A binder for this site must cover oily side chains while also accommodating the charged and polar groups scattered among them, since stripping water from a polar group is costly unless a partner takes its place. The largely helical site belongs to a Fido domain-containing protein from Rhodobacterales. The minibinder has 64 residues, forming two helices joined by an acidic loop.

Target sequence: MPRFEPLSELKDTRFLNREDVDFFHEEILNPGQILGYKCLPDLLGAIGRPVNALYYDPDCDLVKVAAYYWHGISTSHGYIDGNKRTGFVSATNFLLMNGISFEAPDHAVGRMIEKLFENNTAEGDHFDLDVLENILRRHCHWS

Starting binder: DKEYLILLALSMIRNAVNPFKFFVYVDDDDDDDDDLDDDEREEKAAKEMKGLVERLKKKIEELQ

However plausible they look, the structures and binding effects here are all computed, not measured. Each mutant is compared with the parent sequence, meaning the best design so far, and every swap is in the binder.

Problem: Does F23D+L52E reduce the binder's predicted affinity for the target?

Solution: Yes, greatly, and no reliable pose emerges. In the parent, binder F23 on the first helix lies against target I28, R85, F88 and V89, while L52 on the second helix touches target E27. Putting carboxylates in a greasy patch and beside another acid is probably costly, though either swap could be responsible.

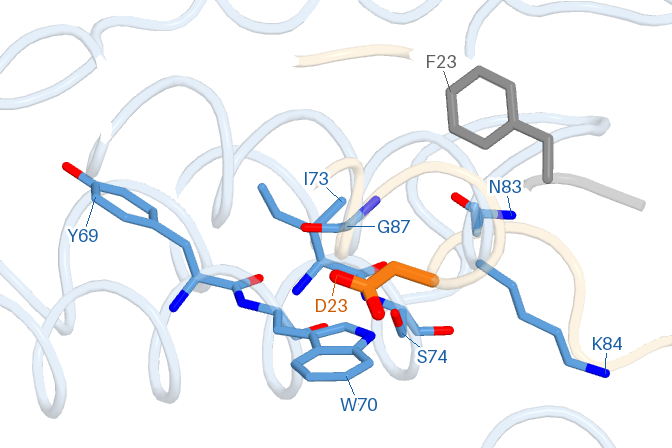
F23D laid onto the parent's pose near target W70, N83 and K84, with the old side chain gray, the new one orange and target residues blue. Dashes in these pictures mark polar contacts in a single prediction; a bond that most other predictions lack is treated as absent in the text.

Problem: Explain what N15R+D29E does to predicted binding.

Solution: It severely impairs binding, leaving no trustworthy pose. Binder N15, on the first helix, hydrogen-bonds to target N93 and the backbone of target T92, whereas loop residue D29 only grazes target Q33. A long arginine failing to replace the compact amide is the likelier cause, but the swaps are not separated.

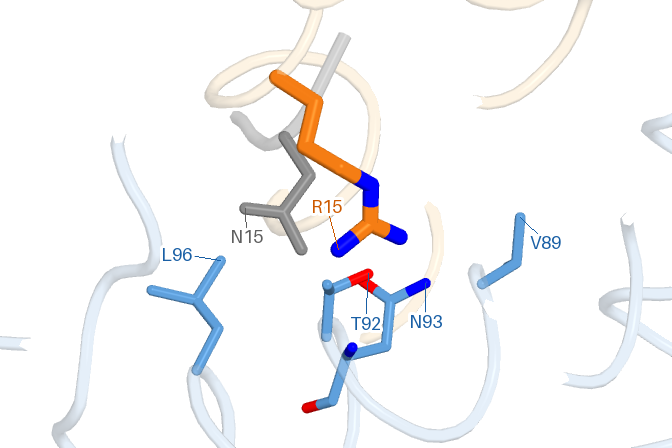
N15R laid onto the parent's pose, with target V89, T92, N93 and L96.

Problem: Imagine a binder differing from the parent only by D28T+R55L. How would its modelled affinity compare?

Solution: It would be far lower, with no dependable placement on the target. Binder D28, in the loop, hydrogen-bonds to the backbone of target G82 and rests on target K84. R55, on the second helix, makes a salt bridge and a backbone hydrogen bond with target E27. Both swaps remove a charge, and either may matter.

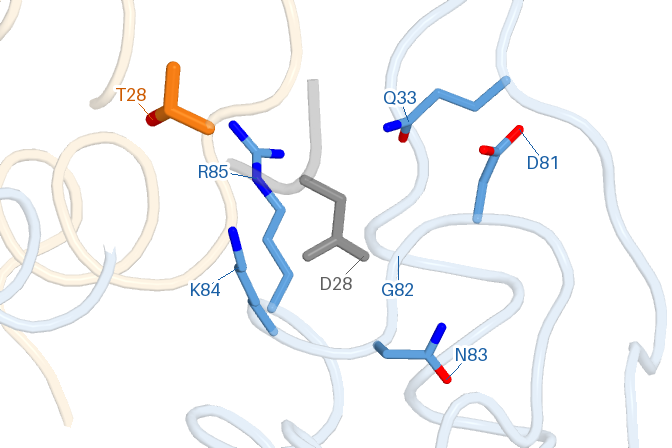
D28T laid onto the parent's pose, with target G82, N83, K84 and R85.

Problem: Would L56F be expected to outcompete the parent for the target?

Solution: No, it would plausibly lose by a wide margin. On the second helix, the new ring touches target F23 and E27 just as leucine does. Binder M12 loses contact with target E27, and binder D38 gains contact with target H107. The ring may crowd its neighbors, but these small changes hardly explain so large a drop.

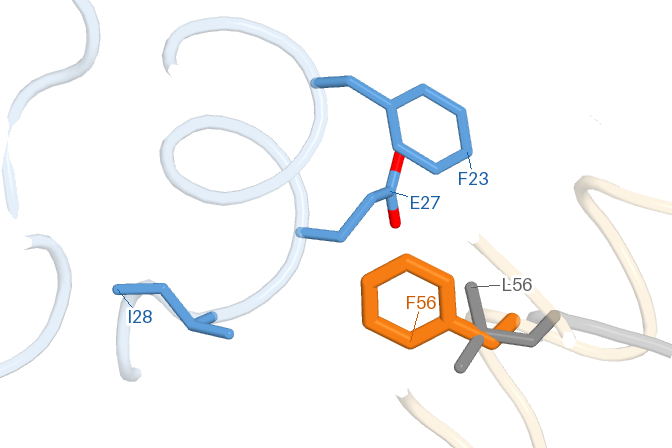
L56F with target F23, E27 and I28.

Problem: If D28E+E42Q were built, would it be predicted to beat the parent?

Solution: Probably not; it would fall short. Binder E28 keeps its charge but has no steady contact, giving up target G82 and K84. On the second helix, Q42 still touches target H107 but lacks the hydrogen bond E42 makes. Side-chain length may matter at 28, though the two losses cannot be weighed separately.

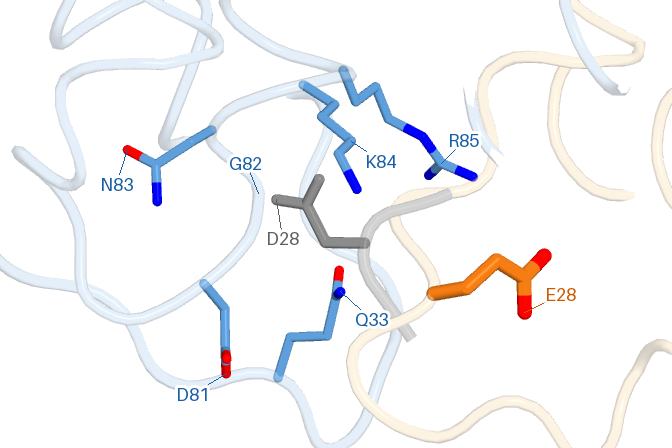
D28E with target G82, N83, K84 and R85.

Problem: Classify the predicted effect of R55M on affinity: enhancing, neutral or detrimental?

Solution: Strongly detrimental, with no convincing pose. Methionine retains much of arginine's reach but cannot supply its salt bridge or hydrogen bond to target E27. This suggests that polar pairing matters here, and that R55L could suffice to explain the earlier D28T+R55L result.

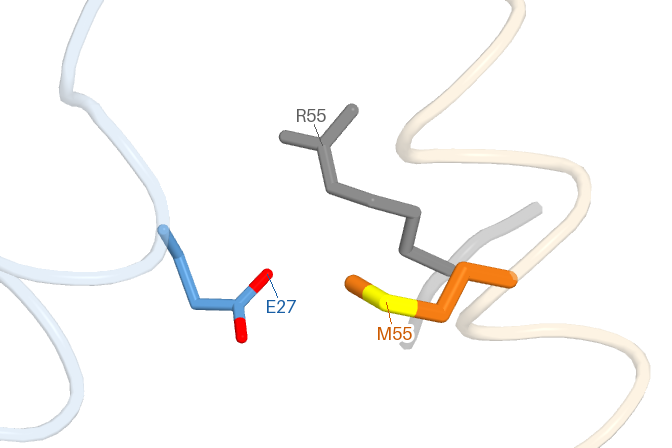
R55M with target E27.

Problem: Does L7F+N18P lower the predicted affinity?

Solution: Yes, it does. On the first helix, binder L7 scarcely reaches target R14, while F7 settles against target M97. However, P18 has no lasting contact, whereas N18 touches target E103 and hydrogen-bonds to the backbone of target A104. Binder S11 also loses its bond to target N93. The lost polar contacts may outweigh the added packing, though neither swap is tested alone.

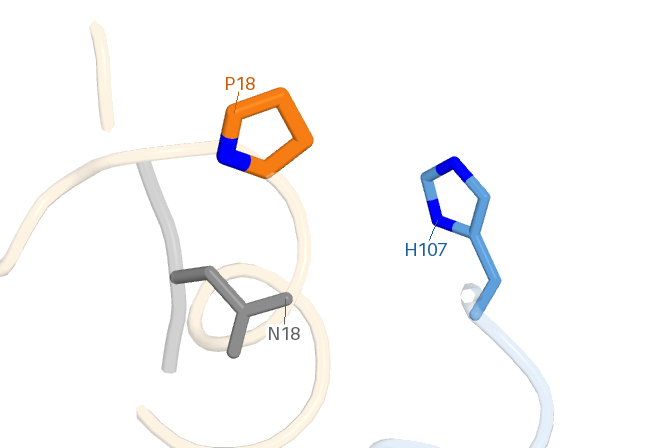
N18P with target H107, the old binder laid onto the new pose.

Problem: What does F22N do to binding in the model?

Solution: It impairs binding. Binder F22, on the first helix, covers target A104, D106, H107 and G110, but the small, polar asparagine holds none of them steadily. Binder N18 and Y25 also lose hydrogen bonds to target A104 and H107, respectively, so the ring probably steadies its neighbors too.

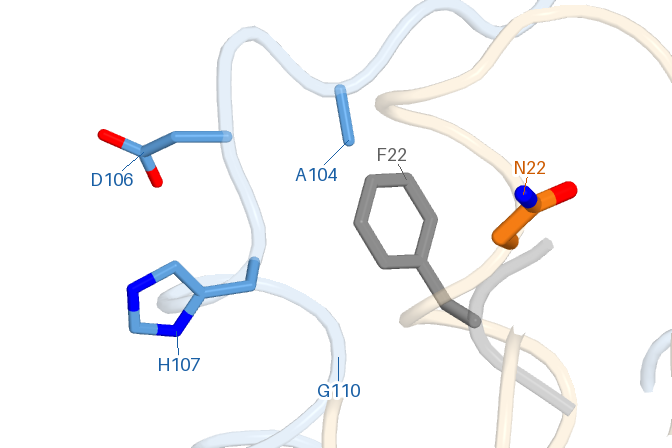
F22N with target A104, D106, H107 and G110.

Problem: Suppose D38R is the only difference from the parent. How does the computed affinity compare?

Solution: It is lower. On the second helix, binder D38 forms a salt bridge with target R111, and the swap places positive beside positive instead. Binder Y25 also loses its hydrogen bond to target H107. Charge reversal is the natural explanation, even though binder D34 no longer sits near the like charges of target E114 and E118.

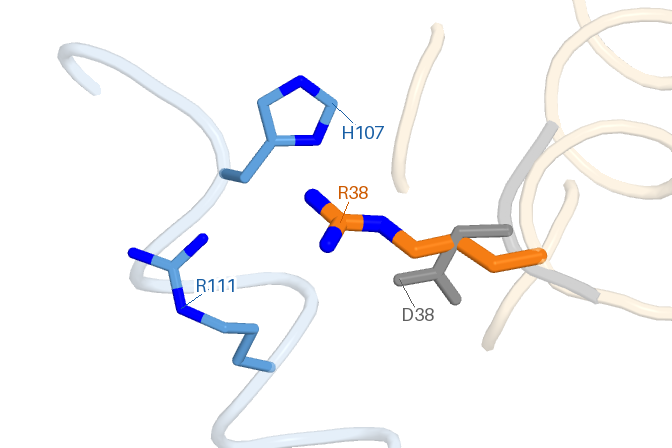
D38R with target H107 and R111, the old binder laid onto the new pose.

Problem: Would P19I outcompete the parent, according to the predictions?

Solution: Yes, plausibly by a wide margin, and it becomes the parent sequence. Binder P19 touches target F88, T92 and F102, whereas I19 leans on target V89. Binder N18 gains packing and a backbone hydrogen bond with target F102, N15 bonds to the side chain of target T92 instead of its backbone, and F22 now reaches target W70, F88 and I113. Replacing proline restores a backbone NH within the first helix, which may let this stretch seat its side chains better.

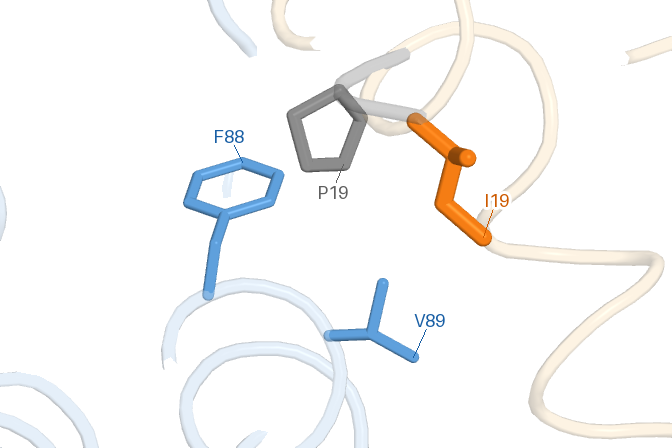
P19I with target F88 and V89, the old binder laid onto the new pose.

Problem: Assuming F22R were made, would it be expected to bind better than the parent?

Solution: Probably not; it would fall far short, and no credible pose is found. Binder F22 now occupies a hydrophobic pocket lined by target W70, F88, G110 and I113. Arginine would presumably have to bury its charge there without a partner.

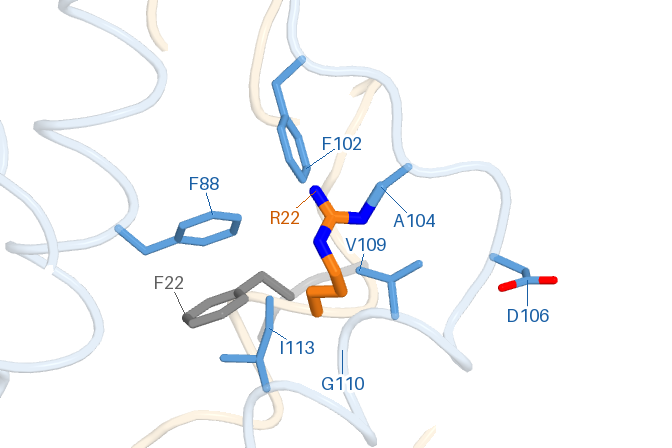
F22R with target F88, F102, G110 and I113.

Problem: Is F22W predicted to be enhancing, neutral or detrimental?

Solution: Strongly detrimental. Tryptophan keeps target W70, F88 and I113 but loses G110, and binder F20, K21 and V24 all leave target H107. The larger ring may push the helix out of position. Together with the asparagine and arginine mutants, this suggests that both size and hydrophobicity count.

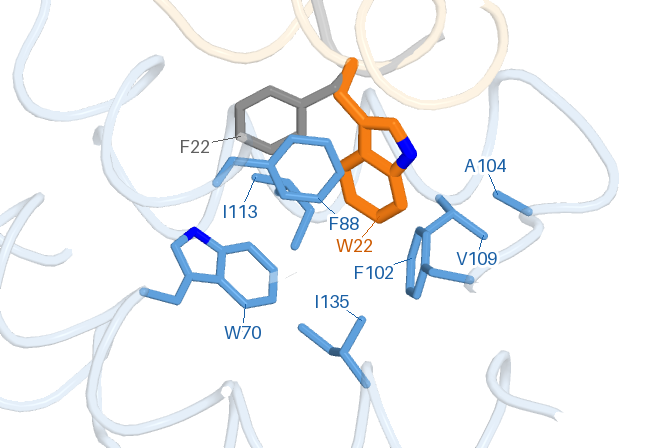
F22W with target W70, F88 and I113.

Problem: Does F23L reduce the modelled affinity?

Solution: Yes, it reduces it. Binder F23 spans target I28, R85 and V89, but leucine reaches only R85. The backbone hydrogen bonds from binder positions 23 and 26 to target R85 disappear, although binder D27 gains a salt bridge to it. Being hydrophobic seems insufficient without the ring's breadth.

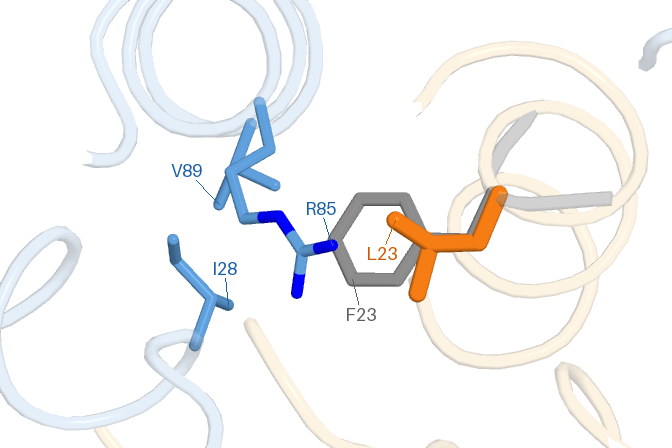
F23L with target I28, R85 and V89.

Problem: Explain how M12R+R41I affects predicted binding.

Solution: It impairs binding badly, and the model cannot place the mutant with confidence. Binder M12, on the first helix, nestles against target F23, F24 and E27, while R41 on the second only brushes target E114. Forcing a charge against the aromatic rings is the more likely problem, but R41I cannot be excluded.

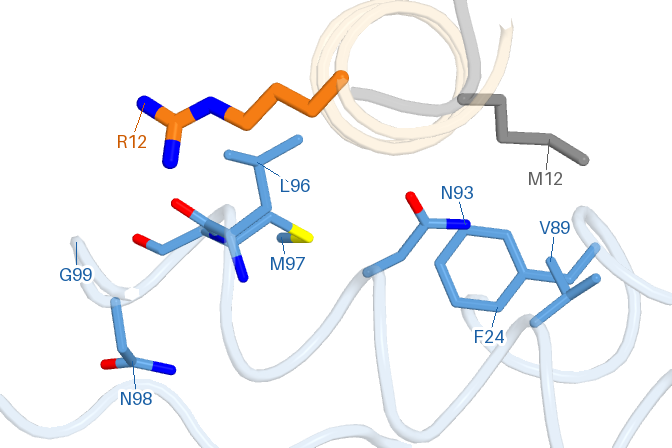
M12R laid onto the parent's pose, with target F24, V89, N93 and M97.

Problem: Picture the parent carrying N15E+I19L. How would its predicted affinity compare?

Solution: It would be much lower. Binder E15 touches target T92 and L96 but lacks the hydrogen bonds N15 makes to target T92 and N93. L19 keeps target V89 and adds F88, while binder F23 loses target I28 and its backbone bond to target R85. Losing the amide, which both donates and accepts hydrogen bonds, would fit the N15R+D29E result too, but leucine may share the blame.

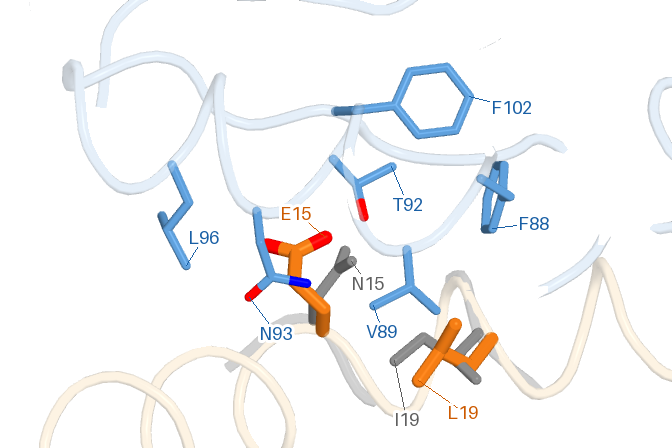
N15E+I19L with target F88, V89, T92, N93 and L96.

Problem: Would S11V+L52I be expected to outcompete the parent?

Solution: Yes, plausibly it would, and both swaps join the parent sequence. On the first helix, binder S11 makes only glancing contact in the parent, whereas V11 packs against target N93, L96 and M97. Position 52 shifts from target E27 to the nonpolar I28. Both changes appear to match greasy surfaces, so neither can take sole credit.

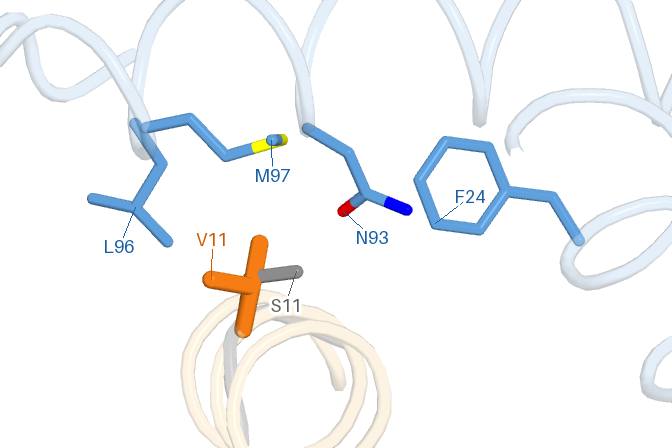
S11V with target F24, N93, L96 and M97.

Problem: If L5A were built, would it be predicted to beat the parent?

Solution: Probably not; they would be about even, so the parent stays. Binder L5, early in the first helix, rests on target F23, which alanine hardly reaches. That contact appears dispensable, perhaps because binder L8, M12 and L56 also cover the ring.

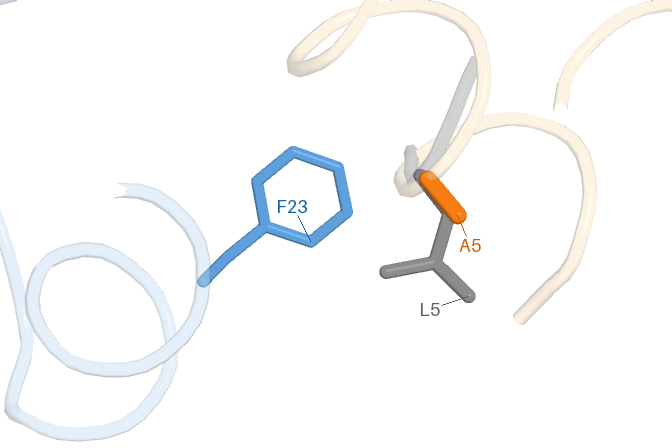
L5A with target F23.

The best design overall carries S11V+P19I+L52I. It is predicted to bind far better than the starting binder, with a confidently modelled interface.

Final binder: DKEYLILLALVMIRNAVNIFKFFVYVDDDDDDDDDLDDDEREEKAAKEMKGIVERLKKKIEELQ

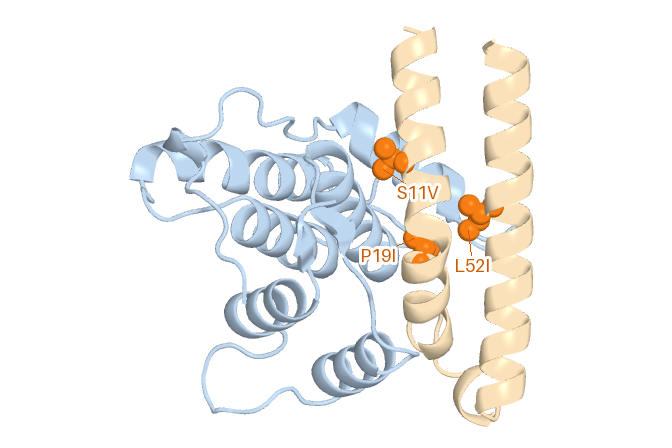
The whole final complex, with the target pale blue, the binder pale orange and side chains that differ from the start as orange spheres.

The predictions favor a first helix with closely fitted hydrophobic side chains. Binder position 22 prefers phenylalanine against target W70, F88 and I113, as does position 23 against target I28, R85 and V89. Isoleucine in place of proline at 19 gives the clearest gain. With support only from paired swaps, the predictions also favor valine at 11, methionine at 12 and isoleucine at 52, while position 5 tolerates a smaller residue.

Around this core, they favor binder R55 facing target E27 and binder D38 facing target R111. Less directly, they support asparagines at 15 and 18 and aspartate at 28, which hydrogen-bond to the target's side chains or backbone. They argue against placing charges in the hydrophobic patches, neutralizing 55, reversing the charge at 38, shrinking the rings at 22 and 23, or adding bulk at 22 and 56.